Fitting a minibinder to an ABM domain-containing protein

The site on this ABM domain-containing protein from Actinomycetota posed a problem of mixed chemistry. Nonpolar side chains, which favor burial, lay among acidic and basic ones, which are costly to take out of water unless they find a polar partner. A helical minibinder of 63 residues had to accommodate both kinds across a surface of helices, loops and strand.

Target sequence: MAELQVIARHTIAEGKENETLALYPMLAEASRAEPGNVAFEVYQQVGDPRRVMIYERYASRDAFDAHRETPHFKELVLGQIVPRLADRVVESFDVAD

Starting binder: MTFREVKKIAEYYLKKFGIKDDDDAIKLRGIYQSIDFDNEGISEKDFRRRVVEETEKFLAAKQ

Predicted complex (target, then binder):
């Protein structure tokens, strides 16, 4: 079964940088604990503190679907991070074996 | 709907309802994004209807 790579690109709303950035470590810790997560790495763009990229890897598309149903996704992503974003783009890619 | 489509509609209604409090706006933005998340393929018309409904509920609960 092919792994799934996910790239999430966030632009944090102006003035929300510090409070939003504090949430990513908690999201990363919880996401890495998921049985189907292979990687969850959060990066901030050099020179632009509002730009964050999340590199994610899941064992399968089913594992990514499970990620989106977790309490930490719903509470941290939908409930806290997303409301503080000016923009969000998520792309997924099947990874060849 | 895309994030930008949802956000454009969300910001329009936050302004229309006169939502000034930052904490209220953040809570409502989360509610609006959850409408789209929970209802894949929702039409813009149905999304706008749900946004109005949820905003009215939120405001009524604060009284």
């Amino acid at each position: 079964m092919a792994e799934l790579q996910v790239i999430a690109r966030h632009t944090i709303a102006e003035g929300k940088e510090n409070e939003t950035l504090a949430l990513y470590p908690m999201l990363a810790e919880a996401s890495r604990a998921e049985p189907g997560n292979v990687a969850f790495e959060v990066y901030q763009q050099v020179g632009d503190p509002r730009r964050v990229m999340i590199y994610e890897r899941y064992a399968s598309r089913d594992a990514f679907d499970a990620h989106r149903e977790t309490p930490h996704f719903k509470e941290l992503v939908l409930g806290q991070i997303v409301p503080r974003l000016a923009d969000r783009v998520v792309e997924s890619f099947d990874v060849a074996d | 709907m895309t994030f930008r489509e949802v956000k454009k509609i969300a910001e329009y209604y936050l302004k229309k309802f006169g939502i000034k409090d930052d904490d209220d706006a953040i809570k409502l933005r989360g509610i609006y994004q959850s409408i789209d998340f929970d209802n894949e393929g929702i039409s813009e018309k149905d999304f706008r209807r749900r946004v109005v409904e949820e905003t009215e509920k939120f405001l009524a609960a604060k009284q």

Every structure here was a computed model, and every binding outcome a prediction from such models rather than a measurement. Each candidate was made by substitution in the incumbent, the best binder up to that point.

1. The first candidate carried Ser34Thr/Phe37His, both in the binder's second helix. Ser34 had only grazed target Leu78, while Phe37 had rested against target Arg68, Phe73 and Leu78. According to the prediction, this variant bound better than the starting design, and it became the incumbent. Thr34 remained marginal, whereas His37 kept the old ring's packing partners and added a hydrogen bond to the backbone of target Arg68. Elsewhere, binder Arg4 stopped packing against target Asp87 but kept their salt bridge. A ring able both to pack and to hydrogen-bond was a plausible source of the gain, although neither substitution was tested alone.

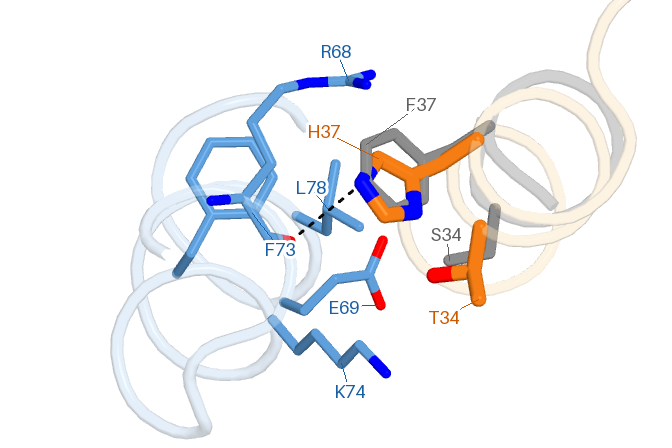
Ser34Thr/Phe37His, with old side chains in gray, new ones in orange, and target Arg68, Glu69, Phe73, Lys74 and Leu78 in blue. Only one of the repeated predictions is pictured each time, with dashes for its possible hydrogen bonds; some don't hold up in repeat predictions, and the text doesn't count them.

2. His37Trp replaced the histidine that lay against target Arg68, Phe73 and Leu78 and bonded to the Arg68 backbone. For this variant, the predicted strength of binding shrank sharply, and His37 stayed. Tryptophan touched the same residues but lacked the hydrogen bond. Its larger ring probably could not place a polar group where histidine did, which suggested that this bond mattered more than extra aromatic surface.

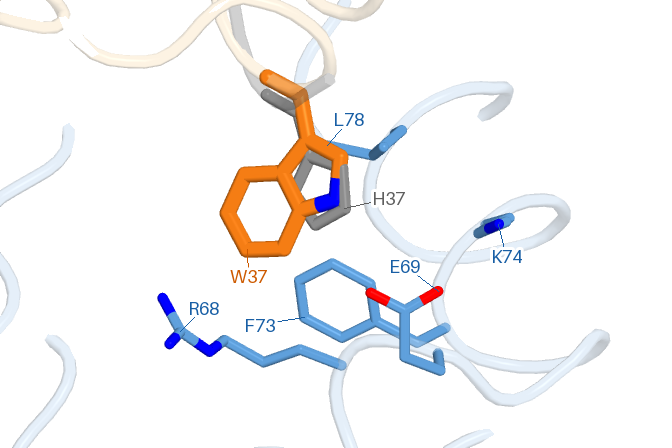
His37Trp beside target Arg68, Glu69, Phe73, Lys74 and Leu78.

3. Gln33Phe changed a second-helix residue that leaned on Val82, in a target loop. Against the target, the Gln33Phe form was predicted to perform better than the incumbent, and it was carried forward with Ser34Thr/Phe37His. Phe33 still had Val82 as its partner. The likely benefit was a better chemical match, since valine offers nothing to a polar amide but can bury surface against a phenyl ring.

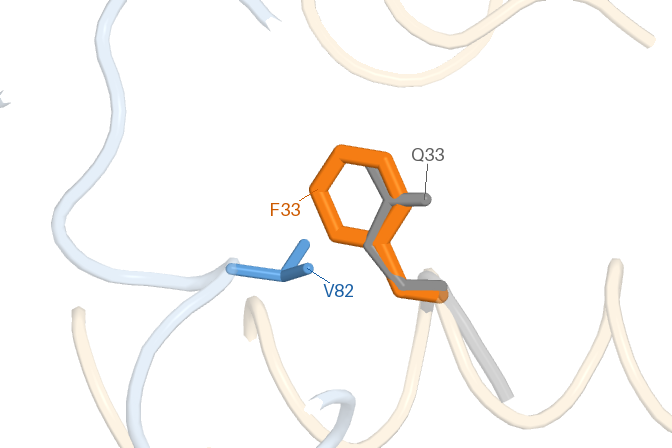
Gln33Phe beside target Val82.

4. Phe3Tyr/Lys7Gln altered the first helix. Phe3 had nestled among target Val82, Leu85, Ala86, Asp87 and Arg88, and Lys7 had lain against Ala86. The prediction had this variant binding far worse than the incumbent, and it was dropped. Tyr3 traded packing against target Leu85 for a hydrogen bond to its backbone, and Gln7 made the same trade at target Ala86. The new bonds may not have repaid the lost packing and the cost of stripping water from polar groups, but the two substitutions' shares could not be separated.

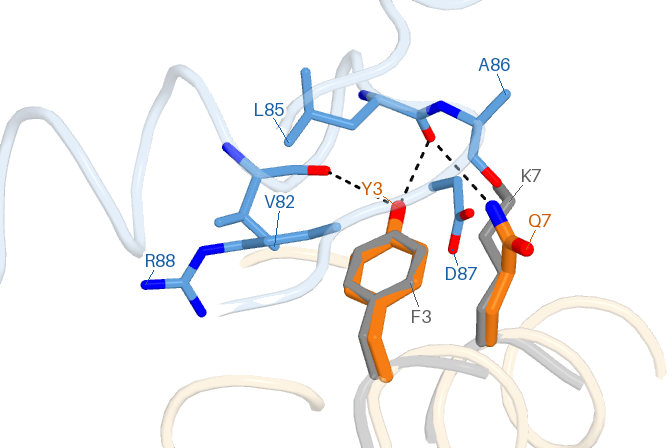
Phe3Tyr/Lys7Gln with target Val82, Leu85, Ala86, Asp87 and Arg88.

5. Phe3Asp put a small acid in place of the ring that spanned target Val82 and Leu85 through Arg88. Computed binding weakened, so Phe3 was retained. Asp3 packed against target Arg88 and formed a salt bridge with it, but reached none of the other partners. An ion pair apparently could not replace the broad coverage of a nonpolar ring.

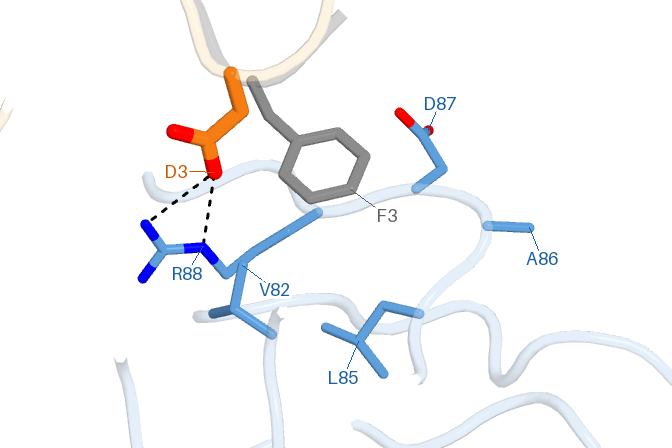
Phe3Asp with target Val82, Leu85, Ala86, Asp87 and Arg88.

6. Ile26Trp enlarged a second-helix side chain that sat against the target's loop residues Pro83 and Arg84. In the model, this form performed far worse than the incumbent and was set aside. Trp26 kept contact with target Arg84 but left Pro83 and met Lys16 and Glu19. The indole was probably too bulky for the place isoleucine had occupied, and ended up among charged groups that prefer water.

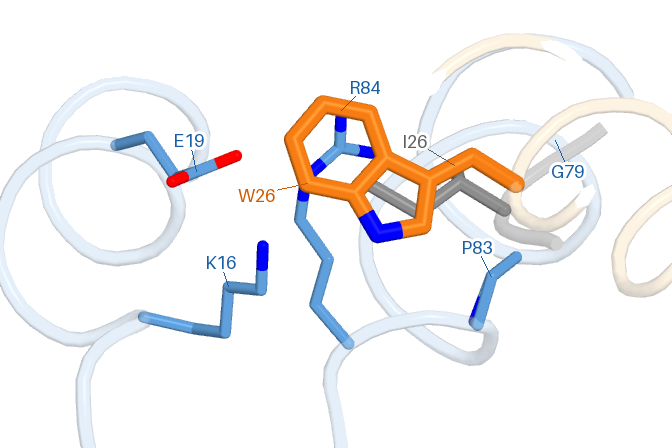
Ile26Trp near target Lys16, Glu19, Gly79, Pro83 and Arg84.

7. Phe33Trp/Glu40Asp changed the ring that covered target Val82 and a binder loop residue that brushed target Arg68. According to the prediction, the variant bound worse than the incumbent, which kept its place. Trp33 still lay against Val82, and Asp40 had no lasting contact with the target. The larger ring gained no new partner and may have fitted less well, though a cost from the shorter acid could not be excluded.

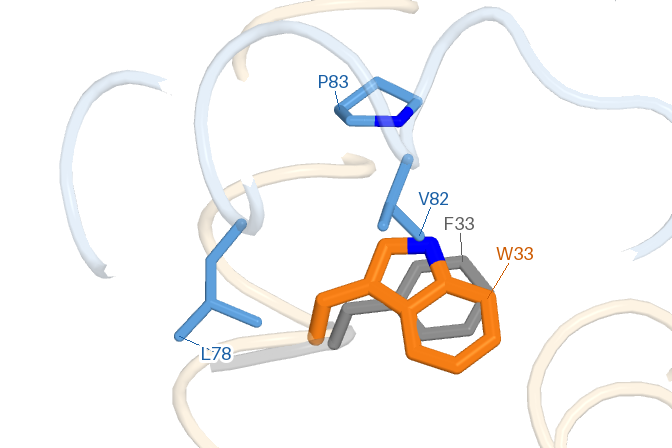
Phe33Trp near target Leu78, Val82 and Pro83.

8. Glu5Gln removed a charge from a first-helix position that had no consistent contact with the target. For this variant, the expected strength of binding persisted at about the same level, and the substitution was not adopted. Gln5 also stayed clear of the target, which probably explained why the charge mattered so little.

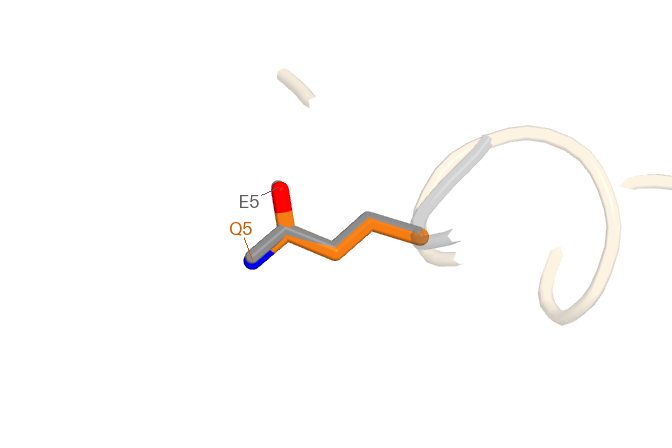
Glu5Gln, with no target residue near enough to be drawn.

9. Lys7Glu/Phe33Met reversed the charge of the residue beside target Ala86 and put a flexible chain in place of the ring on target Val82. This form was computed to perform worse than the incumbent and was discarded. Glu7 made no stable contact, while Met33 still reached Val82. Methionine may have covered the valine less effectively than a rigid ring, or the charge reversal may have been costly; the pairing left this open.

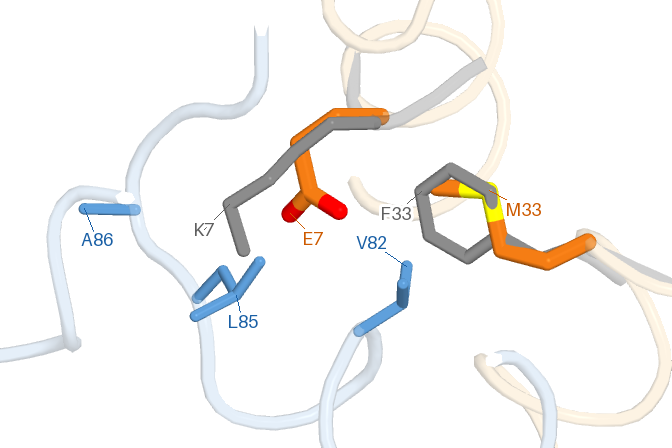
Lys7Glu/Phe33Met with target Val82, Leu85 and Ala86.

10. Arg4Asn replaced the first-helix arginine that formed a salt bridge with target Asp87. The variant was predicted to bind much as the incumbent did, and Arg4 remained. Asn4 made only glancing contact with Asp87. The salt bridge therefore seemed to contribute little, as often happens when water competes for both charges.

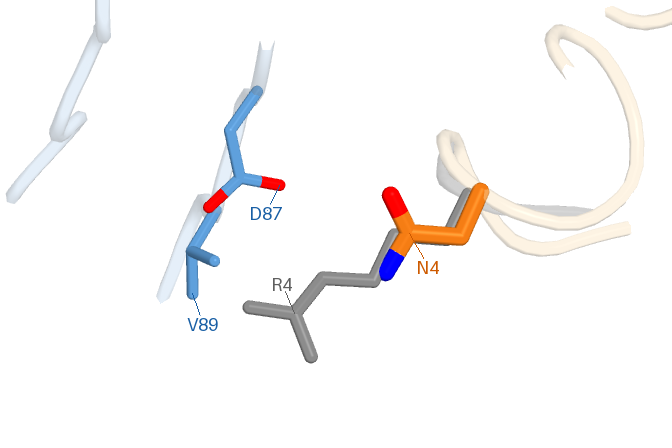
Arg4Asn near target Asp87 and Val89.

11. Ile26Asp/Arg29Leu changed neighbors on the second helix. Both had rested on target Pro83, and Ile26 had also touched target Arg84. The modeled strength of binding fell, and the incumbent stood. Asp26 exchanged its packing for salt bridges with target Lys16 and Arg84, but came close to the like charge of target Glu19. Leu29 kept the proline contact, and binder Lys7 slipped off target Ala86. Repulsion and lost nonpolar contact at position 26 plausibly outweighed the new ion pairs, although Leu29 could have contributed.

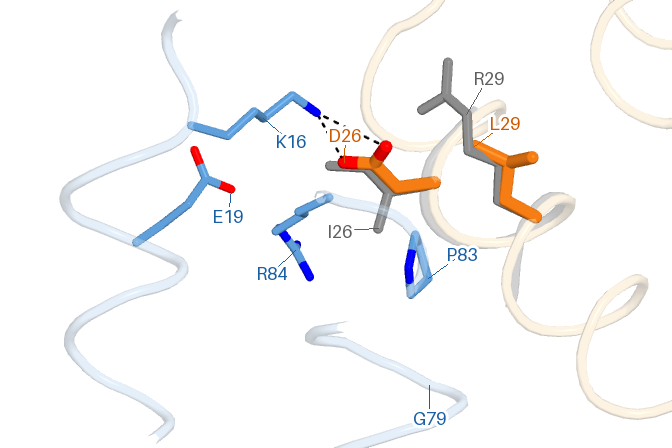
Ile26Asp/Arg29Leu with target Lys16, Glu19, Gly79, Pro83 and Arg84.

12. Gly30Ala added a methyl group where the second helix skimmed target Leu78 and Pro83. Against the target, this form was predicted to perform on a par with the incumbent, and it was not carried forward. Ala30 settled against target Gly79, while binder Lys7 lost its contact with target Ala86. These changes may have offset each other, or both may have been minor.

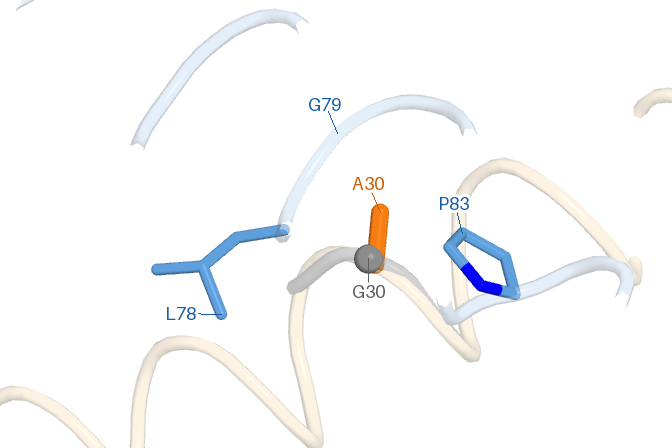
Gly30Ala near target Leu78, Gly79 and Pro83.

13. Ile26Leu/Val51Ile altered the residue on target Pro83 and Arg84, together with a third-helix valine that had no regular target contact. The prediction showed no real difference in binding, so the incumbent was unchanged. Leu26 kept both partners, and Ile51 remained out of contact. Position 26 appeared to tolerate different branching when size and aliphatic character were preserved.

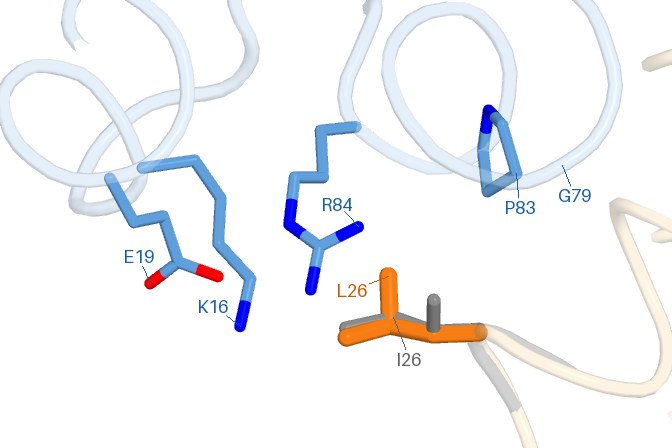
Ile26Leu near target Lys16, Glu19, Gly79, Pro83 and Arg84.

14. Asp22Trp/Ile26Trp placed two indoles on the second helix, where Asp22 had formed a salt bridge with target Lys16 and Ile26 had covered target Pro83 and Arg84. Predicted binding strength dropped steeply, and the candidate was rejected. Trp22 found no steady partner, while Trp26 touched target Lys16, Pro83 and Arg84. Since Ile26Trp alone had also fared very poorly, bulk at position 26 was a likely cause, even with the proline contact preserved. Any added cost of losing the salt bridge remained unknown.

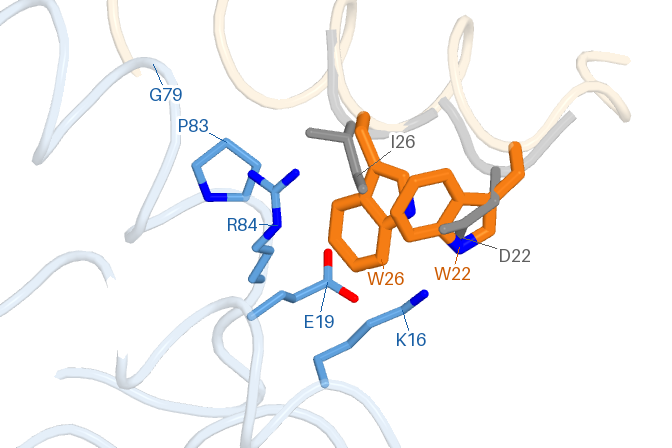
Asp22Trp/Ile26Trp with target Lys16, Glu19, Gly79, Pro83 and Arg84.

15. Glu40Asn shortened and neutralized the binder loop residue that lightly touched target Arg68. In the model, this form performed about as well as the incumbent, and Glu40 stayed. Asn40 had no persistent contact, so the touch on Arg68 seemed dispensable. That pointed toward Phe33Trp as the liability in candidate 7, without proving it, because aspartate and asparagine differ in charge.

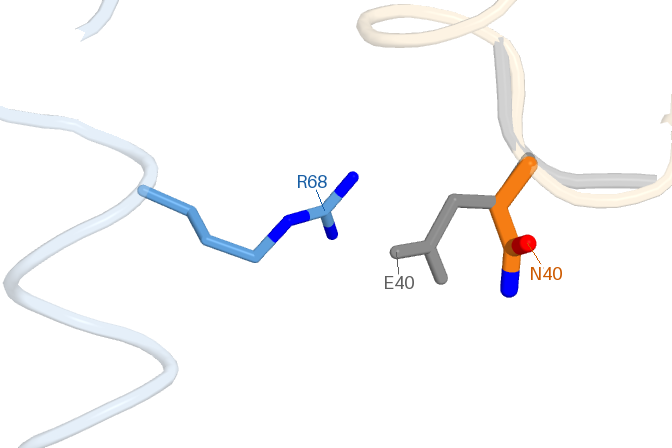
Glu40Asn near target Arg68.

16. Asp22Glu/Gly30Leu lengthened the acid paired with target Lys16 and added a branched side chain where glycine had just reached target Leu78 and Pro83. According to the prediction, the variant bound far worse than the incumbent, and it was not kept. Glu22 preserved the salt bridge and also packed against Lys16, Leu30 met target Gly79, and binder Lys7 lost target Ala86. The last two contact changes had also accompanied the neutral Gly30Ala, so contacts alone did not explain the decline. Leucine may have been too large for the gap between the helices, although Glu22 was never tested separately.

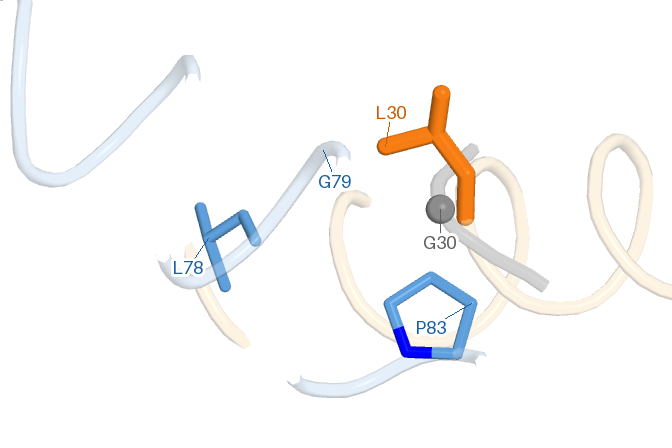
Gly30Leu near target Leu78, Gly79 and Pro83.

The best design overall was candidate 3, which carried Gln33Phe/Ser34Thr/Phe37His. It was predicted to bind far better than the starting design, and its interface was modeled with confidence. In that final model, binder His37 made hydrogen bonds to target Arg68 and Glu69 in addition to its bond to the Arg68 backbone.

Final binder: MTFREVKKIAEYYLKKFGIKDDDDAIKLRGIYFTIDHDNEGISEKDFRRRVVEETEKFLAAKQ

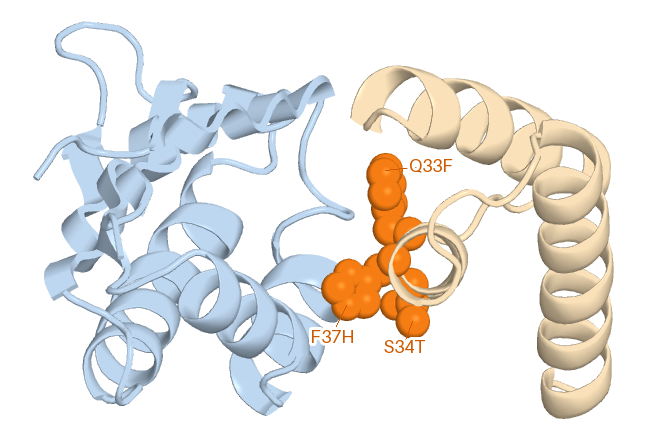
The whole final complex, with the target in pale blue, the binder in pale orange, and the side chains from Gln33Phe/Ser34Thr/Phe37His as orange spheres.

For this target, the predictions favored an interface carried by binder positions 3, 26, 33 and 37. They preferred phenylalanine at 3, spread over target Val82 and Leu85 through Arg88, and a medium aliphatic side chain at 26, isoleucine or leucine, on target Pro83 and Arg84. At 33 they favored phenylalanine against target Val82, and at 37 histidine, a compact ring that could pack against target Arg68, Phe73 and Leu78 while hydrogen-bonding to the backbone. Binder positions 4, 5, 40 and 51 each accepted a substitution with little predicted effect, and position 30 accommodated glycine or alanine.

The predictions argued against tryptophan at 26 or 37 and, less certainly, against tryptophan or methionine at 33 and leucine at 30. They also disfavored candidates that gave up packing at 3 or 26 for hydrogen bonds or salt bridges. A new polar contact accompanied better predicted binding only where the side chain making it kept its packing as well.